# Mutating a minibinder against an Asp23/Gls24 family protein

The target is an Asp23/Gls24 family envelope stress response protein from Actinomycetes.

Target sequence: MSTPDAVAIERAVRAVPGVGAMHAGPHGTASSFTADGRIWGVRIAPDAIDIHVTSYPGLDLQALGKAVRAAVLAVAGDYAGKVRVHIEDLVEPDDLASDAGQPSPGRTS

Starting minibinder: NEEEEEEEAAASLSYEEYRRRALERFERIARRMGGFSPEFVRRLGERIIERNGIWSKDPKPVTPVPIKVLAKLFARVLRKLKAQ

Modelled complex:
């Protein structure tokens, strides 16, 4: 029951106010593979879960990071490792296309 | 990439060095944009670091915010002020 579920984690992270999008990490390698496909921005290892996101602009990125971590822990069950949050970039309102070849299929146009 | 190197180095920097590098970058941005007093630039920059970049005084639930991200936030604030 405590198994980290990348789909549940992604959903929880996306629900945090201020999170823009999941991000593939600085080298494009931050992902988890599931039966339904790849989940970007979530990497689960025995020692750590790493979350990579962009943030909408605001003057409280520290609070965003803490909220994301709390959201992950709430769905991670009895996971014993660390949860690290990486805020990789800011999302400008008119920068949706600036997802710039990231492997995310999340366009809404 | 200098931004990726800066990001990795930030994870290993002391708070004082992280703060100094961030302020230097903010000052360069403000100088290129013009129209802001040095005192205002420093106060805004320190506030951005304190609220968004700090990790040496708090638990580390977040990797240190890359200086490039702080710089984008700083530049955005300045752009909004000039547009008024």
């Amino acid at each position: 029951m405590s198994t980290p579920d990348a789909v549940a984690i992604e959903r929880a992270v996306r629900a945090v106010p201020g999170v823009g999008a999941m991000h593939a990490g600085p080298h494009g390698t931050a992902s988890s593979f599931t039966a339904d496909g790849r989940i970007w921005g979530v990497r689960i290892a025995p020692d750590a879960i790493d979350i990579h996101v962009t943030s909408y602009p605001g003057l409280d990125l520290q609070a965003l990071g803490k909220a994301v971590r709390a959201a992950v822990l709430a769905v991670a069950g009895d996971y014993a490792g660390k949860v690290r949050v990486h805020i990789e970039d800011l999302v400008e309102p008119d920068d949706l296309a600036s997802d710039a070849g990231q492997p995310s299929p999340g366009r809404t146009s | 990439n200098e931004e990726e190197e800066e990001e990795e180095a930030a994870a290993s920097l002391s708070y004082e060095e992280y703060r100094r590098r961030a302020l230097e970058r903010f000052e360069r941005i403000a100088r290129r944009m013009g129209g802001f007093s040095p005192e205002f630039v420093r106060r805004l920059g320190e506030r951005i670091i304190e609220r968004n970049g700090i990790w040496s005084k708090d638990p580390k639930p977040v990797t240190p915010v890359p200086i490039k991200v702080l710089a984008k936030l700083f530049a955005r604030v300045l752009r909004k002020l000039k547009a008024q």

All structures and binding outcomes described here are computed predictions, not measurements.

## Mutant 1: Thr63 to Ile

The binder's loop residue Thr63 hydrogen-bonds to the backbone of target Val85 and rests against target His86. Should it become Ile, recognition of the target is predicted to continue essentially unaltered.

Ile63 touches target Gln62, Gly65, Val85 and Ile87, and its backbone bonds to Gln62. The wider packing may offset the lost bonds to Val85. The starting design remains the running best.

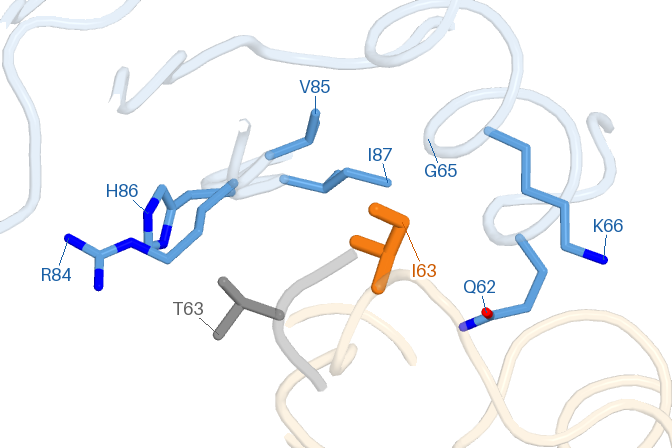
Thr63 to Ile, with the old side chain gray, the new one orange, and target residues including Gln62, Val85 and His86 blue. Dashes in these pictures mark polar contacts in a single prediction; some don't hold up in repeat predictions, and the text doesn't count them.

## Mutant 2: Asn52 to His, Trp55 to Lys

Asn52, in binder helix 3, hydrogen-bonds to the backbone of target Leu59, Asp60 and Leu61 and touches both leucines. Binder loop residue Trp55 has no lasting target contact. Predicted annotation for the pair: affinity-enhancing.

His52 bonds to the backbone of target Leu59 and Leu61, lies against Asp60 and Leu61, and bonds through its own backbone to Gln62. Lys55 finds no steady partner. Elsewhere, binder Val62 gains a backbone bond with target Val85, and binder Thr63 meets target Gln62. The loop may be better seated, though neither mutation can be credited alone. Both carry forward.

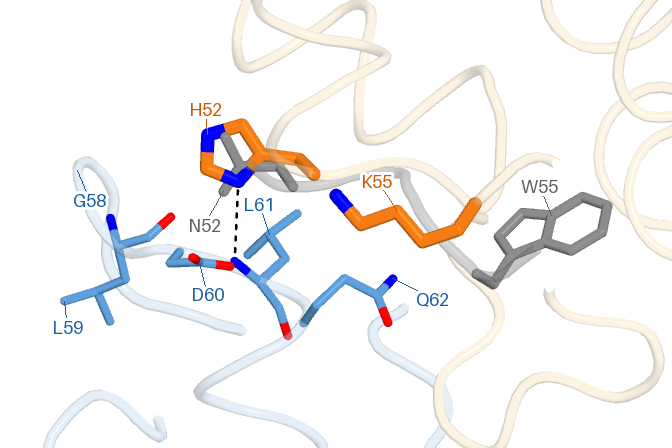
Asn52 to His and Trp55 to Lys, with target Gly58 through Gln62.

## Mutant 3: Val62 to Thr, Leu73 to Ser

Binder Val62 touches target Arg69 and pairs with the backbone of target Val85, while Leu73, in binder helix 4, leans on target Leu90. These mutations are likely, relative to the running best, severely detrimental to predicted binding.

The mutant cannot be placed reliably on the target. A small polar serine probably makes a poor partner for a leucine, but Thr62 may contribute too. Both are dropped.

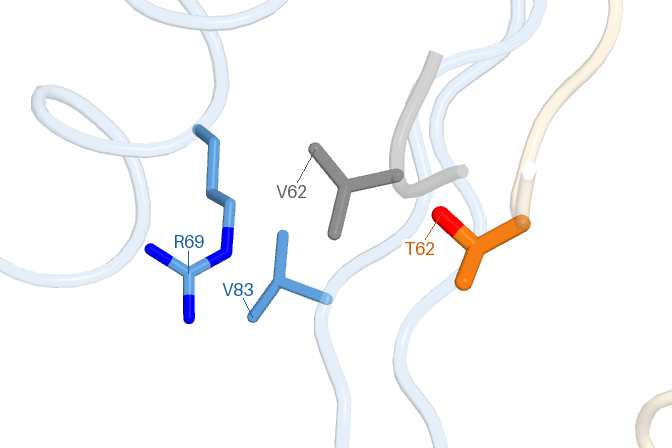
Val62 to Thr, overlaid on the earlier design's pose, with target Arg69 and Val83.

## Mutant 4: Lys72 to Arg, Leu73 to Ile

Binder Lys72 forms a salt bridge with target Asp89 and sits near the like-charged target Arg107. Both it and Leu73 contact target Leu90. Should these mutations be made, recognition is expected to deteriorate.

No dependable binding arrangement emerges. Charge and hydrophobicity are conserved, so side-chain shape at either position may be responsible. The running best stands.

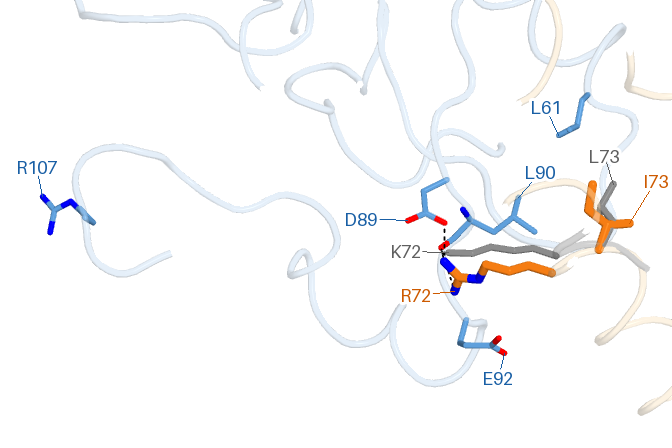
Lys72 to Arg and Leu73 to Ile, with target Asp89, Leu90 and Arg107.

## Mutant 5: Glu3 to Asp, Glu7 to Ile

In binder helix 1, Glu3 has no regular target partner, and Glu7 lies near the negative charge of target Glu88. Computed annotation for the pair: affinity-neutral.

Neither new residue engages the target. Binder Pro64 gains a backbone bond with target Ile87, and binder Val69 reaches target Asp89, without evident benefit. Any repulsion from Glu7 seems to cost little. Neither mutation is kept.

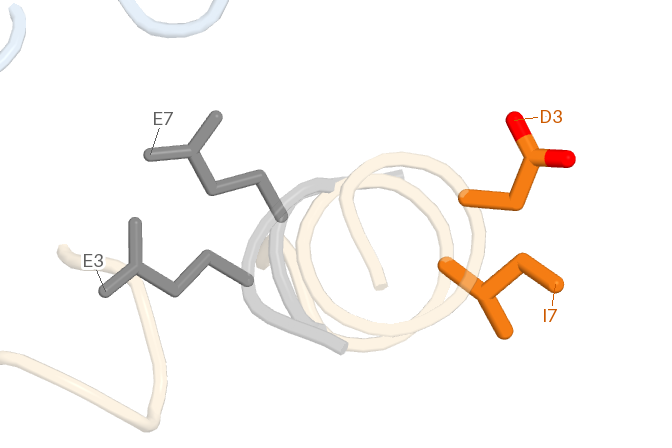
Glu7 to Ile and Glu3 to Asp, with the old binder overlaid on the new pose and no target residue near enough to draw.

## Mutant 6: Glu3 to Gln, Leu73 to Lys

Binder Glu3 makes no persistent contact, whereas Leu73 sits against target Leu90. Relative to the running best, this pair is predicted to be strongly detrimental to binding.

The mutant's position on the target is uncertain. Lys73 is the likelier cause, since it puts a charge beside a hydrocarbon side chain that cannot compensate for it. Both mutations are discarded.

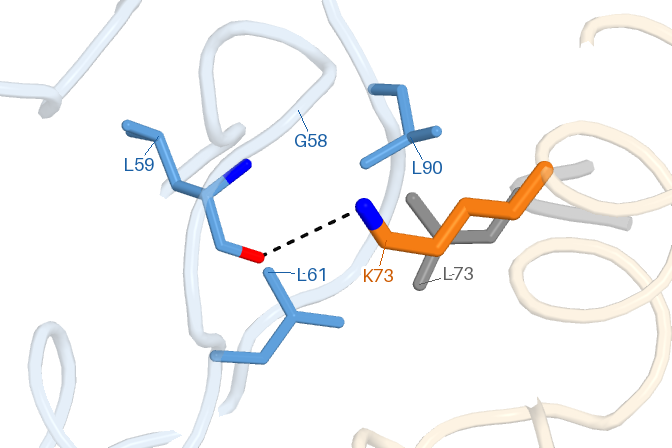
Leu73 to Lys, with target Gly58, Leu59, Leu61 and Leu90.

## Mutant 7: Glu3 to Asp, Arg51 to Glu

Arg51, in binder helix 3, grazes target Asp60 and Gln62, while binder Glu3 holds no contact. Should both be mutated, modelled recognition will deteriorate.

The resulting complex is too uncertain to read. Asp3 is tolerated in mutant 5, which points to Glu51, whose negative charge could repel target Asp60. The running best is unchanged.

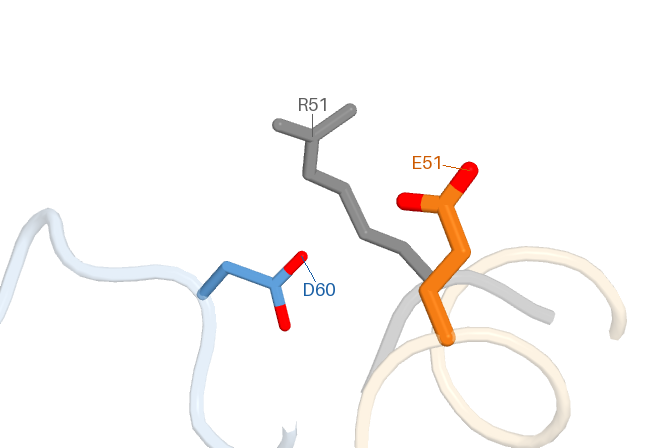
Arg51 to Glu, with target Asp60.

## Mutant 8: Glu7 to Asp, Glu8 to Ala

Binder Glu7 is close to target Glu88, and its helix neighbour Glu8 has no steady partner. Predicted annotation for these mutations: affinity-neutral.

Neither Asp7 nor Ala8 keeps contact with the target, again suggesting that this part of helix 1 matters little. Neither is retained.

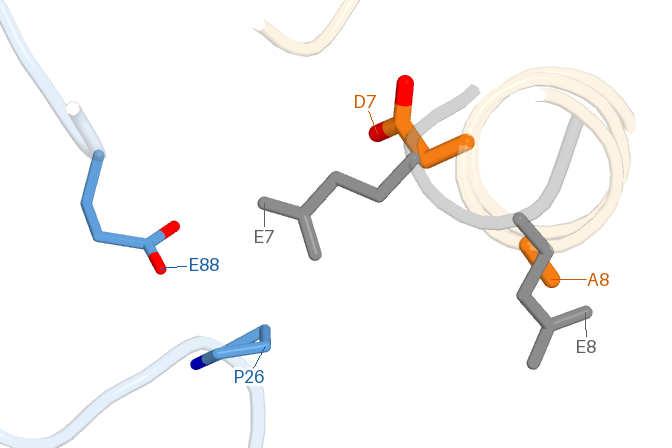
Glu7 to Asp and Glu8 to Ala, with target Pro26 and Glu88.

## Mutant 9: His52 to Ala

Binder His52 engages target Leu59 through Gln62 by hydrogen bonding and packing. Alanine is likely, relative to the running best, detrimental to computed binding.

No trustworthy pose results. A methyl group cannot hydrogen-bond to the target backbone and covers less surface than a ring, which probably explains the loss. His52 stays.

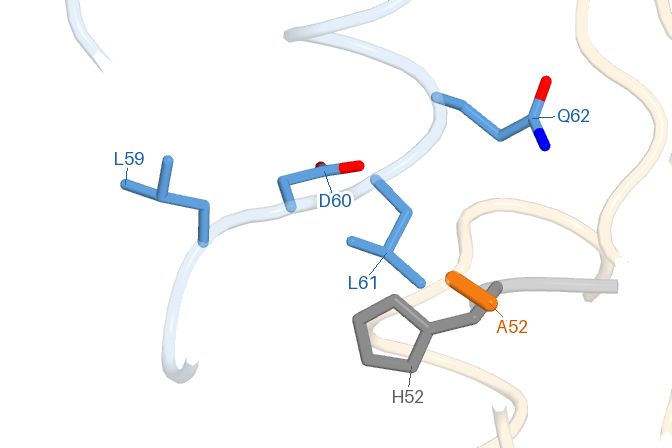
His52 to Ala, with target Leu59 through Gln62.

## Mutant 10: His52 to Val, Val65 to Glu

Binder His52 bonds to the backbone of target Leu59 and Leu61, and binder loop residue Val65 also touches Leu61. Should both mutations be made, recognition is predicted to deteriorate sharply.

The binder has no convincing placement. Valine lacks hydrogen-bonding groups on its side chain, and Glu65 would bring charge to a leucine surface. Either could hurt, and neither is kept.

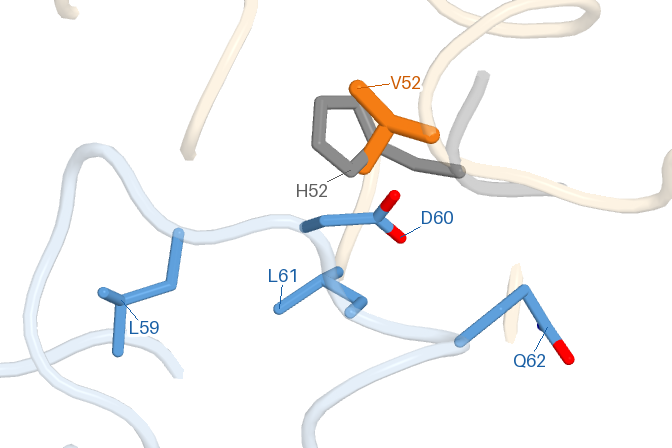
His52 to Val, overlaid on the earlier design's pose, with target Leu59 through Gln62.

## Mutant 11: His52 to Val

Here the only residue replaced is binder His52, the partner of target Leu59 through Gln62. Predicted annotation for this mutation: strongly affinity-reducing.

Again the pose is unresolved, so Val52 suffices for a large loss without Glu65. It fares worse than alanine, perhaps because branching next to the backbone suits a helix poorly, on top of the missing hydrogen bonds. His52 remains.

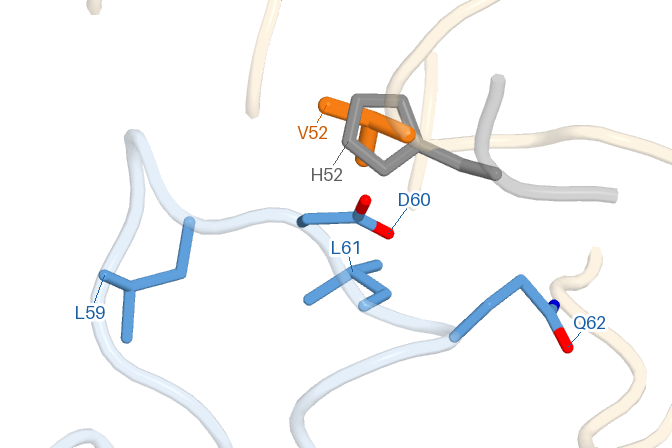
His52 to Val, with target Leu59, Asp60, Leu61 and Gln62.

## Mutant 12: Pro66 to Phe, Lys68 to Leu

Binder loop residue Pro66 brushes target Ile87, and Lys68, in binder helix 4, just reaches target Glu88. Relative to the running best, the pair is expected to be highly detrimental to binding.

No reliable complex is obtained, and such faint contacts do not explain the loss. Proline's rigidity may shape the loop ahead of helix 4, but the two effects cannot be separated. Both mutations are dropped.

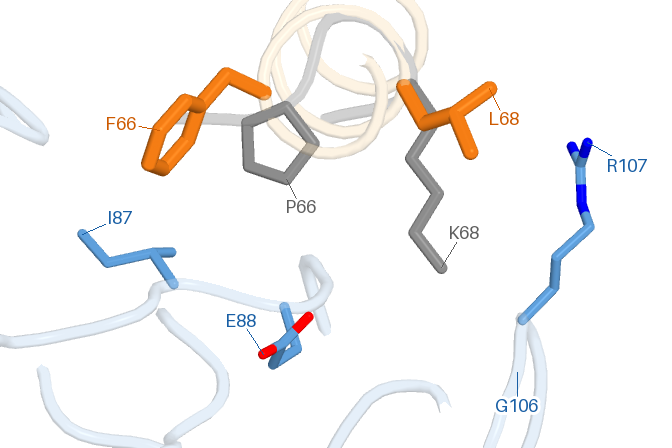
Pro66 to Phe and Lys68 to Leu, overlaid on the earlier design's pose, with target Ile87, Glu88, Gly106 and Arg107.

## Mutant 13: His52 to Asn, Ile54 to Met

Binder His52 lies along target Leu59 through Gln62, and binder loop residue Ile54 skims Gln62. Should these mutations be made, computed recognition will stay about the same.

Asn52 bonds to the backbone of target Leu59, Asp60 and Leu61 and keeps the link to Gln62, while Met54 has no lasting contact. Binder Val62 loses its bond to target Val85, and binder Thr63 shifts its packing from target Gln62 to Val85. Asparagine's amide seems able to do much the same job as histidine's ring. The running best stands.

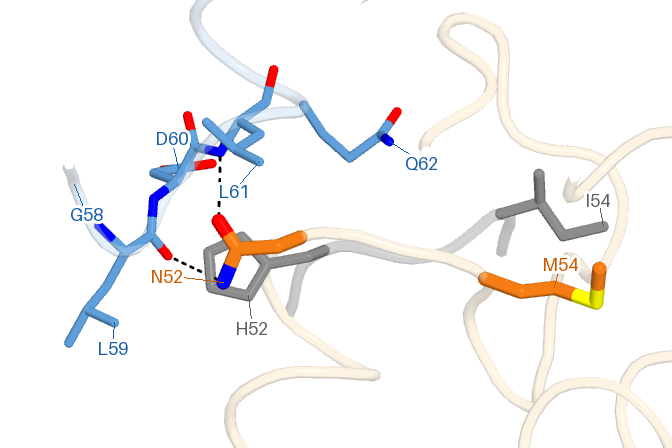
His52 to Asn and Ile54 to Met, with target Gly58 through Gln62.

## Mutant 14: Lys68 to Tyr

Binder Lys68 makes only glancing contact with target Glu88. Modelled annotation for tyrosine: affinity-reducing.

Tyr68 has no stable target contact. Lysine may offer a longer-range attraction to the acidic target Glu88 and Asp89 that a neutral ring cannot. Lys68 stays.

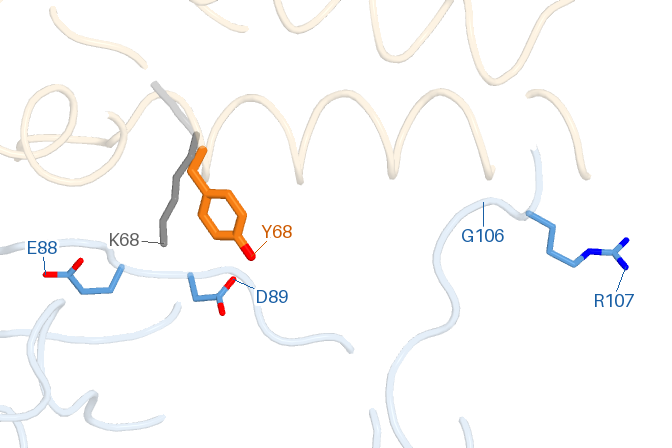
Lys68 to Tyr, with target Glu88, Asp89, Gly106 and Arg107.

## Mutant 15: Val62 to Glu

Binder Val62 rests against target Arg69 and shares a backbone hydrogen bond with target Val85. Glutamate is likely, relative to the running best, beneficial for predicted binding.

Glu62 preserves both contacts and adds a salt bridge to Arg69, on the target's helix. With no other mutation involved, this charge pairing is the probable source of the gain. Glu62 carries forward.

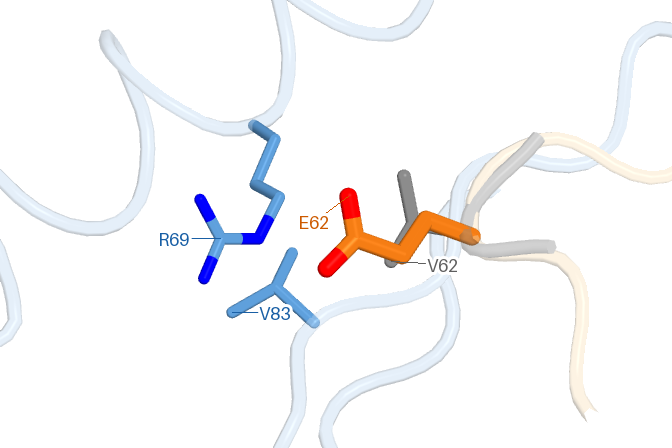
Val62 to Glu, with target Arg69 and Val83.

## Mutant 16: Ile54 to Glu, Pro64 to Ile

In the binder's loop, Ile54 grazes target Gln62, while Pro64 touches target His86 and pairs with the backbone of target Ile87. Should both mutations be made, recognition is predicted to improve.

Ile64 keeps those contacts and adds a backbone bond to target Val85, while Glu54 still only grazes Gln62. Binder Lys55 now meets target Gln62, although binder Thr63 loses its bond to that residue and binder Val65 leaves target Leu61. Unlike proline, isoleucine has a backbone NH to offer the target's strand, a plausible reason for the gain, though Glu54 may share in it. Both join the running best.

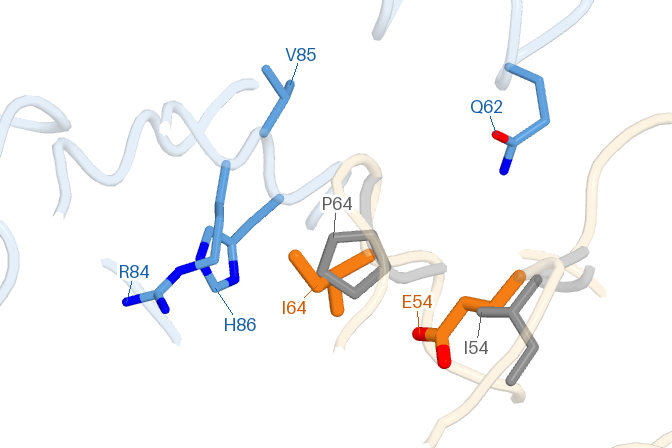
Pro64 to Ile and Ile54 to Glu, with target Gln62, Arg84, Val85 and His86.

## Mutant 17: His52 to Val, Glu62 to Tyr

Binder His52 bonds to the backbone of target Leu59 and Leu61, and binder Glu62 pairs its charge with target Arg69. Predicted annotation for these mutations: strongly affinity-reducing.

Val52 touches both leucines without hydrogen bonding. Tyr62 lies against target Lys66 and Arg69 and keeps the backbone bond to Val85, but has no salt bridge. Binder Lys55 and Arg76 lose their packing with target Gln62 and Glu92, respectively. Packing apparently cannot replace the polar interactions, although Val52 alone could explain the drop. Neither mutation is kept.

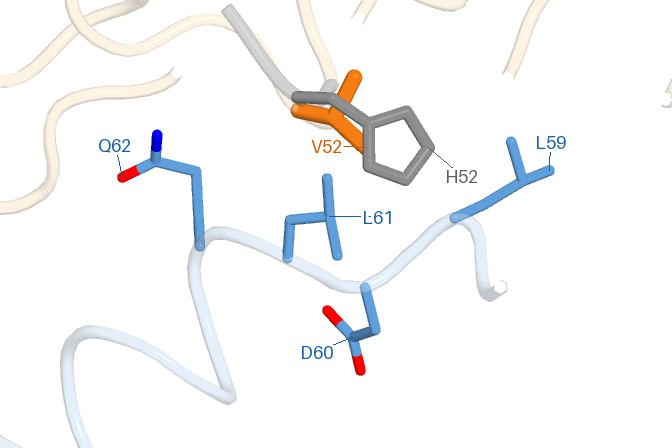
His52 to Val, beside target Leu59 through Gln62.

## Mutant 18: Ala22 to Thr, Leu73 to Val

Ala22, in binder helix 2, has no regular target contact, and binder Leu73 meets target Leu90. Relative to the running best, this pair is expected to be beneficial for binding.

Thr22 also lacks a partner, Val73 only brushes target Leu61 and Leu90, and binder Arg76 loses its packing with target Glu92. The contacts do not explain the gain. A smaller nonpolar residue might let helix 4 settle better, or Thr22 might act through the fold. Both carry forward.

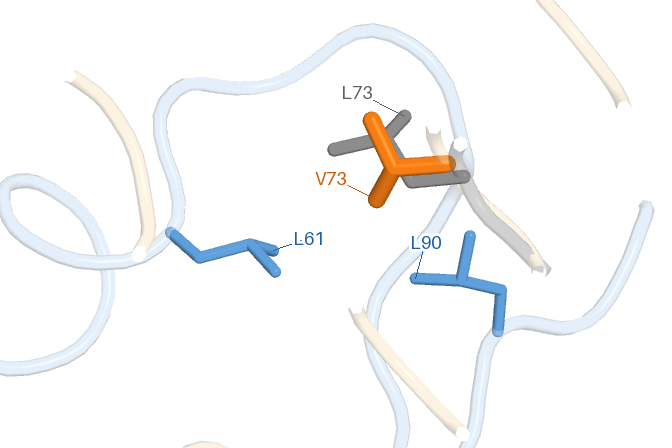
Leu73 to Val, with target Leu61 and Leu90.

## Mutant 19: Arg51 to Asn, Pro61 to Trp

Binder Arg51 now forms a salt bridge with target Asp60, and binder loop residue Pro61 lightly touches target Arg84. Should both be mutated, modelled recognition will deteriorate.

Asn51 merely skims target Asp60 and Gln62. Trp61 lies against target Gln62, which binder Lys55 leaves. Binder Glu62, Thr63 and Val65 gain contacts with target Arg84, Gln62 and Leu61, respectively, and binder Lys60 no longer crowds the like-charged Arg84. Losing the salt bridge or proline's rigidity may outweigh all this. Both mutations are discarded.

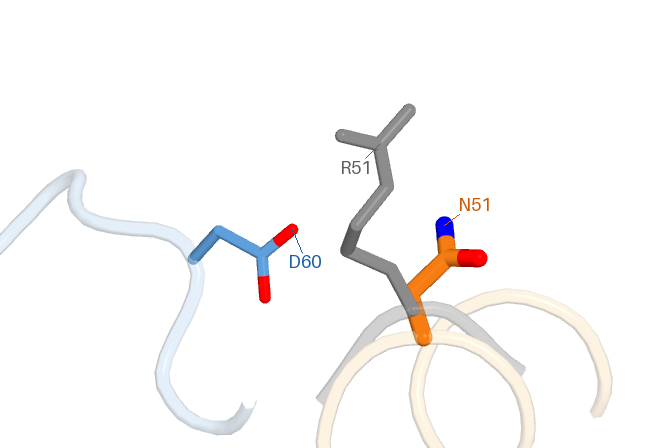
Arg51 to Asn, with target Asp60.

## What the predictions favor

The overall best is mutant 18, predicted to bind far better than the starting design. It carries Ala22 to Thr, Asn52 to His, Ile54 to Glu, Trp55 to Lys, Val62 to Glu, Pro64 to Ile and Leu73 to Val.

Final sequence: NEEEEEEEAAASLSYEEYRRRTLERFERIARRMGGFSPEFVRRLGERIIERHGEKSKDPKPETIVPIKVLAKVFARVLRKLKAQ

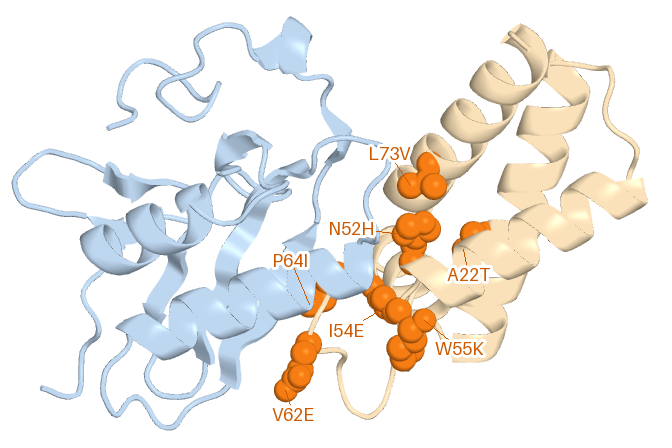
The final complex, with the target pale blue, the binder pale orange, and side chains that differ from the start as orange spheres.

The predictions favor a binder that hydrogen-bonds to two stretches of target backbone. At binder position 52, His or Asn suits the segment from target Leu59 to Leu61. Binder positions 62 and 64 pair with the target strand at Val85 and Ile87, where a free backbone NH at 64 appears useful.

Around these, complementary charges are favored: binder Glu62 for target Arg69, binder Arg51 for target Asp60, and binder Lys68 and Lys72 near target Glu88 and Asp89. Single mutations support only Glu62 and Lys68. Nonpolar binder residues, Val69 and Val73 in the best design, suit the surface around target Leu90.

The predictions argue directly against Ala or Val at binder position 52 and Tyr at 68. With less certainty, because the mutations come in pairs, they also argue against polar or charged residues at 73, combining Arg72 with Ile73, and replacing Arg51, Pro61 or Pro66.